Mutating a minibinder against apolipoprotein D

The target is apolipoprotein D from Thoracicalcarea, a member of the lipocalin family, whose beta barrels typically carry small hydrophobic molecules. The site combines strands rich in aromatic and aliphatic side chains with several neighboring loops.

Target sequence: MTDYDRFTFTMLSTLLTVCGLVASGMAACPDIPALDVFDAAQYIGHWYEIQKYPLFGENSDTCGQANYTAEADGSISLVNRGIKPDGSLDFITGTAVAKDPAHPAELTVHFDQGSVGAYNVIRTDYTASALVYSCVNVLGIKFEYAWFLSREPTMDQAVQDEYIKILSDAGSDISRLEVTLQNCGNLF

Starting binder, 65 residues: LVKPGMTDEEQTAAYVKKANESLDMVSDESIKAQLREKLKTLPDSMLKGFAAAIVSALSFAKDFR

Predicted starting complex, target first:
Amino acid sequence: MTDYDRFTFTMLSTLLTVCGLVASGMAACPDIPALDVFDAAQYIGHWYEIQKYPLFGENSDTCGQANYTAEADGSISLVNRGIKPDGSLDFITGTAVAKDPAHPAELTVHFDQGSVGAYNVIRTDYTASALVYSCVNVLGIKFEYAWFLSREPTMDQAVQDEYIKILSDAGSDISRLEVTLQNCGNLF
Amino acid sequence: LVKPGMTDEEQTAAYVKKANESLDMVSDESIKAQLREKLKTLPDSMLKGFAAAIVSALSFAKDFR
Repeated sequence: MTDYDRFTFTMLSTLLTVCGLVASGMAACPDIPALDVFDAAQYIGHWYEIQKYPLFGENSDTCGQANYTAEADGSISLVNRGIKPDGSLDFITGTAVAKDPAHPAELTVHFDQGSVGAYNVIRTDYTASALVYSCVNVLGIKFEYAWFLSREPTMDQAVQDEYIKILSDAGSDISRLEVTLQNCGNLF
Repeated sequence: LVKPGMTDEEQTAAYVKKANESLDMVSDESIKAQLREKLKTLPDSMLKGFAAAIVSALSFAKDFR
């Protein structure tokens, strides 16, 4: 058995309560290459979450938003905010670092609460939109995340369609996408 | 979660407990059931790593919102 961090599992079932799995279903994470060239200085600032893969169903915040700040040591400081179901403000801070300079868009996020995960920038024009993706497979179970980020509380449908096509062409399950409600104004 | 002096068996039990608690946030009952089943059935040599990876992935997802 190789390193757990390097295994990916994909669930491709299209049938409701079927217990049958695809026999070849020891699935790798979809191969969705991050940007080869990435300018963190242009990527900082405020982003609205427009769509995402929900985190195996637990994400009841609305108005998810992030604000990124460049640090002198080359890391990115991040603040995420959202509105919980009870109407209160949700808030978390952390740091993102590109551990391998050869792959500047492959970031590792360390939240101050202690969690760690991948943050891979797949597409961005820096001024309007971004596609972010993260995937890890643990012994055949795939933990796959995606975010459509926008500088505005909406996103051009043509851009959303492009992002959906990137995910779908790579074999990611786009039926998991959920729209994030953005009716709170700027939370920063 | 892991304290100095814990045996490997104690560490594994702590990770499994935390993994099961973290799974309460998963609303997809099919995925939740599959993950709980693996937590019950994986051999000890894999179990700690699997449980830790579940905790890591779900904690990150919850923190990212």

All structures and binding effects here are computed predictions, and none is a laboratory measurement.

The starting binder works mainly through helix 3. Its F50 lies against target V138 and L139, while its F60 and F64 meet a patch around target F111. Helix 2 adds contacts with target F56 and I141. Each mutant is made from the running best and compared with it.

In complex with the target, A57Q is predicted to be an affinity-enhancing change. This helix 3 alanine touches only target F143. Glutamine keeps that contact, reaches target V136, and hydrogen bonds to target Y145 through both side chain and backbone. It probably helps by filling spare room while offering the tyrosine a polar partner. A57Q is carried forward.

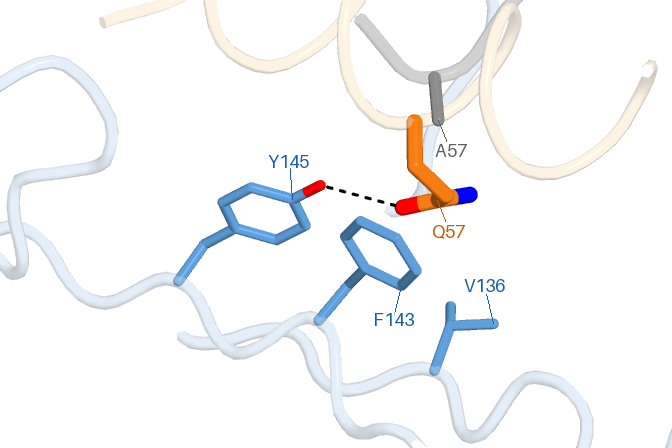
A57Q beside target V136, F143 and Y145, with the old side chain gray, the new one orange and target residues blue. Here and below, any dashes link polar atoms that lie close in one sampled model; the discussion ignores those that don't recur across predictions.

Bottom line on R65Y: poorer predicted binding. The binder's terminal arginine forms salt bridges with target D61 and D90. Tyrosine hydrogen bonds to both, but a neutral group is likely a poor substitute for a positive charge beside two carboxylates. Binder S27 also loses its hydrogen bonds to target L55. R65 stays.

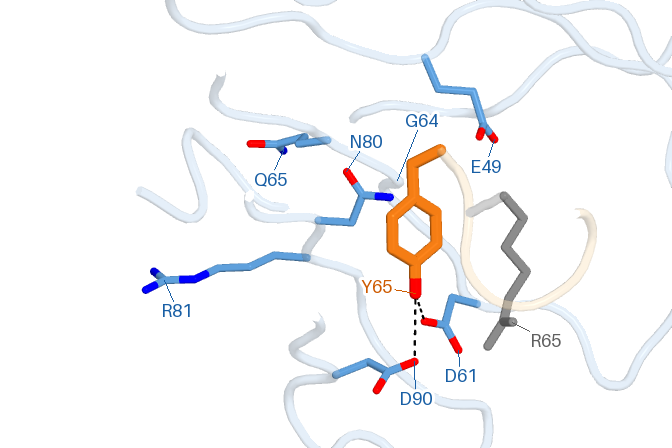
R65Y with nearby target residues, including D61, G64 and D90.

The A52G+A53M mutant is modelled as a weaker binder than the running best. In helix 3, position 52 has no lasting target contact either way, and methionine at 53 merely touches target V138, as alanine does. Glycine may loosen the helix, or methionine may crowd the interface, but the two effects cannot be separated. Neither mutation is kept.

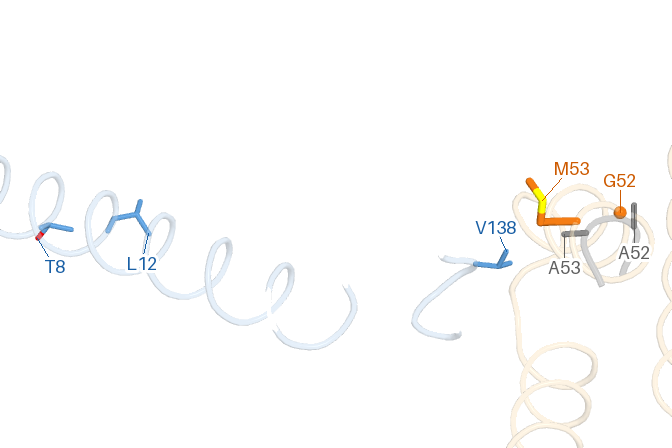
A52G+A53M with target T8, L12 and V138.

When L35R modifies the binder, its predicted affinity falls. This helix 2 leucine rests on target I141 and F143. Arginine retains both and adds a hydrogen bond to the backbone of target K142, while binder M25 and S27 lose some contacts. A long, charged side chain on this greasy patch may cost more than the new bond returns. It is dropped.

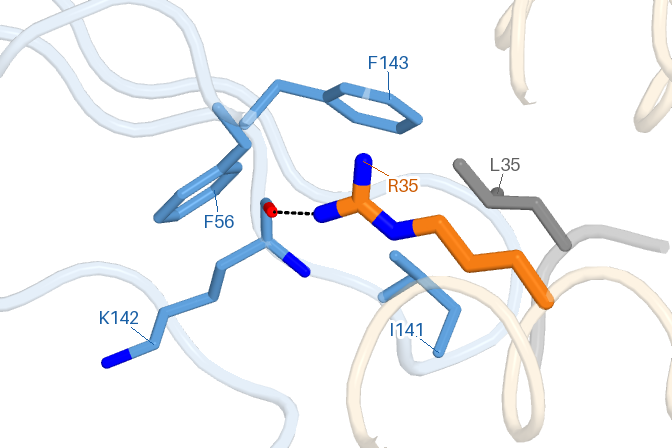
L35R with target F56, I141, K142 and F143.

With F64M, the binder is expected to hold the target more firmly. Near the end of helix 3, both side chains sit among target F111, Y119 and W147, and the mutant adds a hydrogen bond from its backbone to target N80. Flexible methionine may settle into this aromatic pocket more easily than a rigid ring. The running best becomes A57Q+F64M.

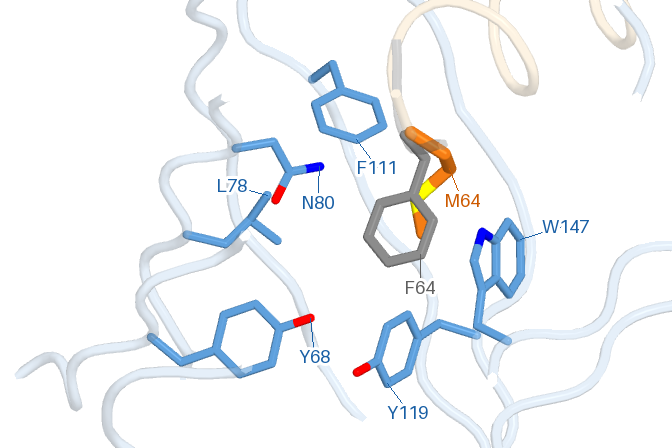
F64M among target residues including N80, F111, Y119 and W147.

Introduced into the binder, Q57I compromises predicted affinity. Isoleucine keeps target V136 and F143 and adds V138, but cannot make the side-chain hydrogen bond to target Y145. Binder F60 also loses touch with that tyrosine. Together with the alanine comparison, this suggests that glutamine's polar tip matters beyond simple bulk. Q57 stays.

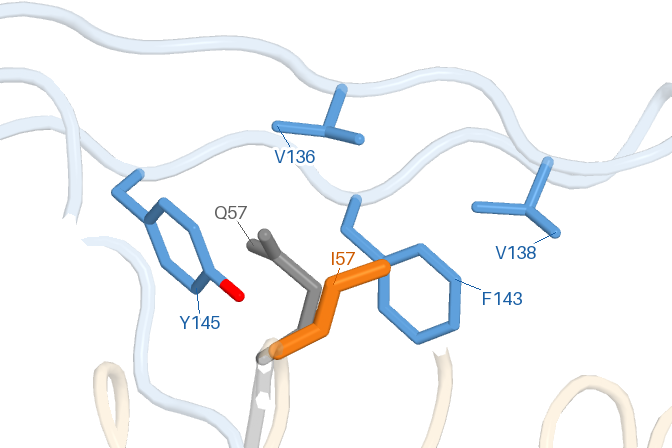
Q57I with target V136, V138, F143 and Y145.

For the modelled complex, K38I is an affinity-reducing change. The helix 2 lysine lies along target L139 and I141, whereas isoleucine reaches only I141, and binder Q34 loses its own contact there. Lysine's long hydrocarbon stem may span this loop better than a short, branched side chain. The lysine is retained.

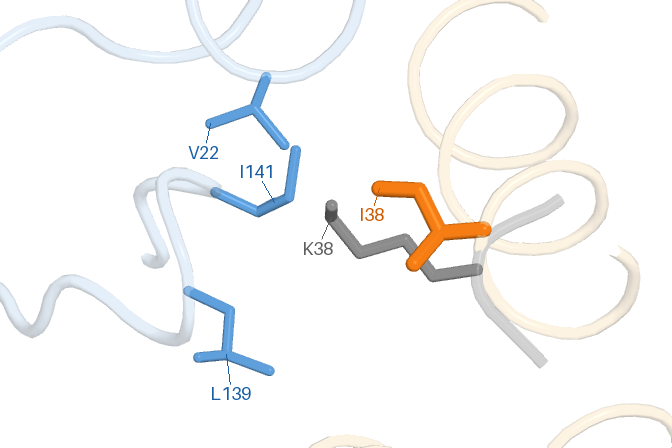
K38I with target V22, L139 and I141.

Bottom line on L35V+S56N: greatly improved predicted binding. Valine at 35 keeps target I141 but gives up F143. On helix 3, serine 56 has no stable partner, while asparagine hydrogen bonds to the backbone of target V116. The surrounding packing shifts too: binder F50, I54 and A61 gain target I141, F143 and L55, respectively, as binder I31 and K38 ease off I141 and binder A53 leaves V138. A new polar anchor and a smaller side chain may let the helices seat better, though neither mutation can be credited alone. Both join the running best.

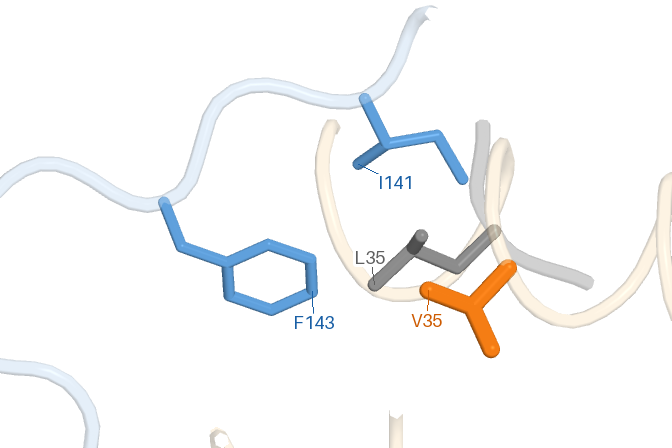
L35V with target I141 and F143.

Built from the running best, K38L+S59T is predicted to bind neither more strongly nor more weakly. Position 38 now only grazes target L139 and I141, as lysine or leucine, which may explain why replacing it is tolerated here. Threonine at 59 in helix 3 makes fuller contact with target S115 than serine does, without a net benefit for the pair. Both are set aside.

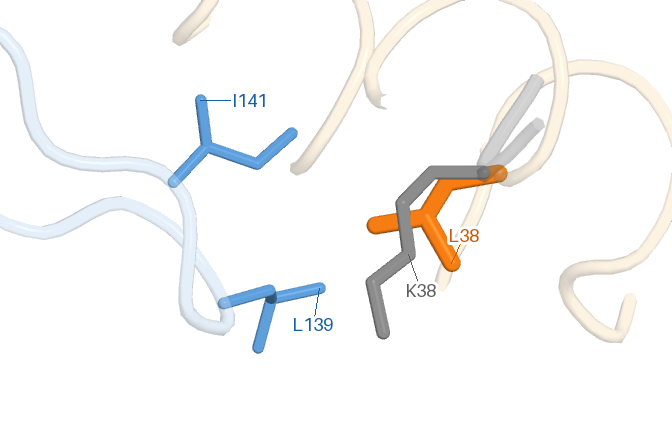
K38L with target L139 and I141.

When P4D+K62S modifies the binder, its computed affinity holds steady. Position 4, in the opening loop, makes no persistent target contact as either residue. At 62 in helix 3, serine touches target F56 just as lysine does, so length and charge seem dispensable there. The running best is unchanged.

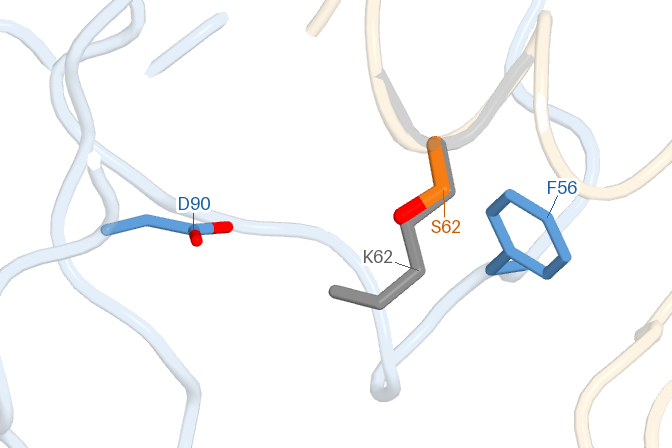
K62S with target F56 and D90.

With D63H, the binder is predicted to hold the target about as firmly. Histidine preserves this helix 3 position's packing against target I92 and F111 and its backbone hydrogen bond to target N80. The aspartate's bond to target S115 disappears, but binder S59 forms one instead, possibly compensating. D63 stays.

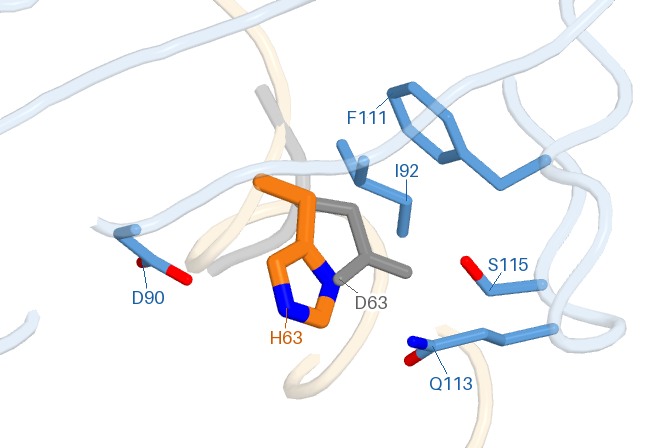
D63H with target D90, I92, F111, Q113 and S115.

Introducing N56E+M64R lowers the expected affinity. Glutamate lacks asparagine's side-chain donor and loses the hydrogen bond to the target V116 backbone. Arginine still contacts target F111, Y119 and W147, but brings a charge into that pocket, and binder D63 loses its backbone bond to target N80. Either mutation could be responsible, and both are discarded.

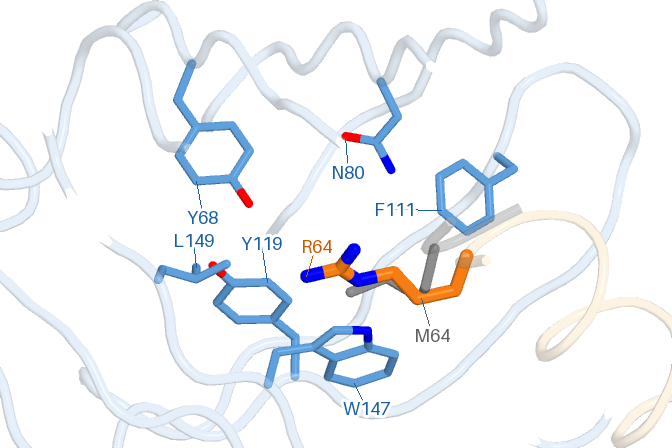
M64R among target residues including N80, F111, Y119 and W147.

In the computed complex, D63N is an affinity-neutral change. Asparagine retains the contacts with target N80, I92 and F111, and binder S59 again takes over the hydrogen bond to target S115. The negative charge appears unnecessary, but the mutation is not adopted.

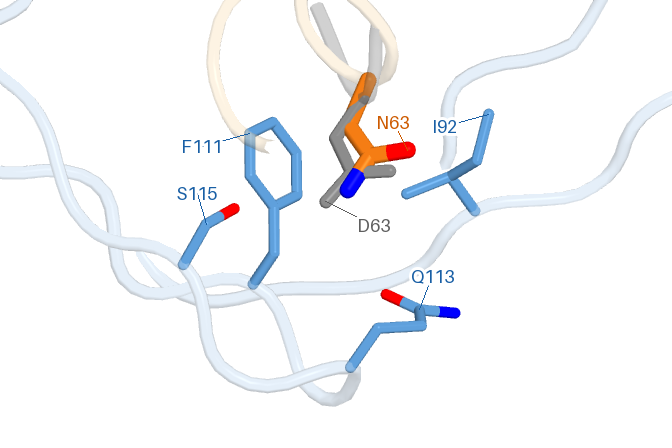
D63N with target I92, F111, Q113 and S115.

Bottom line on D63Y: predicted binding is essentially unaffected. Tyrosine also keeps target N80, I92 and F111 and loses the bond to S115, while binder S59 now bonds to target Q113. The position seems to have room for quite different side chains. The running best keeps aspartate.

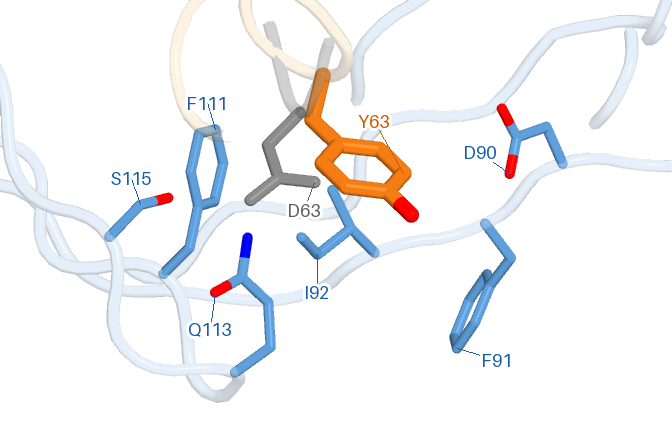
D63Y with target residues including I92, F111, Q113 and S115.

The A14V mutant is modelled as neither a stronger nor a weaker binder than the running best. This helix 1 position has no regular contact with the target before or after, which probably explains the indifference. It is not carried forward.

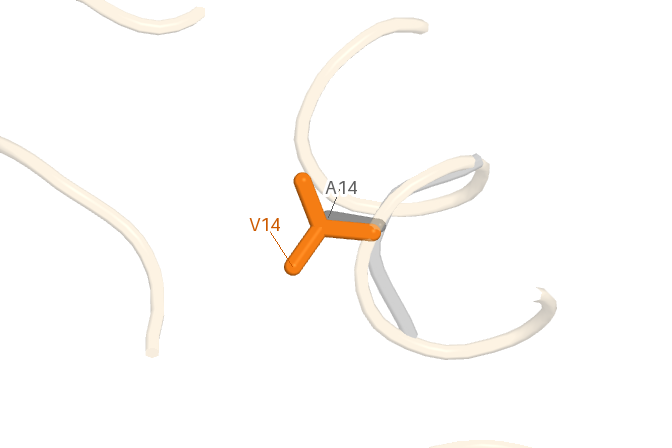
A14V, with no target residue near enough to be drawn.

The best design overall is L35V+S56N+A57Q+F64M. It is predicted to bind far better than the start, and its interface is modelled with confidence.

Final sequence: LVKPGMTDEEQTAAYVKKANESLDMVSDESIKAQVREKLKTLPDSMLKGFAAAIVNQLSFAKDMR

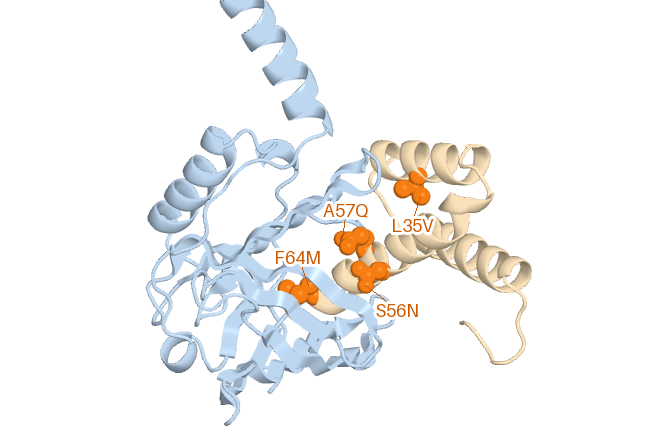
The whole final complex, with the target pale blue, the binder pale orange and side chains that differ from the start as orange spheres.

The predictions favor a hydrophobic helix 3 face with a few well-placed polar groups. Binder F50 and I54 cover the target stretch from V138 to F143, F60 lies against target F111 and Y145, and residues 25 to 27 hold the loop around target F56. At binder 64, flexible, uncharged methionine is preferred to phenylalanine. At 57, glutamine bonding to target Y145 beats alanine and isoleucine, and at 65, arginine near target D61 beats tyrosine. A small hydrophobic valine at 35 and a hydrogen-bond donor, asparagine, at 56 are favored as a pair.

The predictions argue against arginine at binder 35, isoleucine at 38 (at least alongside L35), and the combinations A52G+A53M and N56E+M64R. Binder positions 4, 14, 59, 62 and 63 tolerate the substitutions tried, with no expected gain in binding.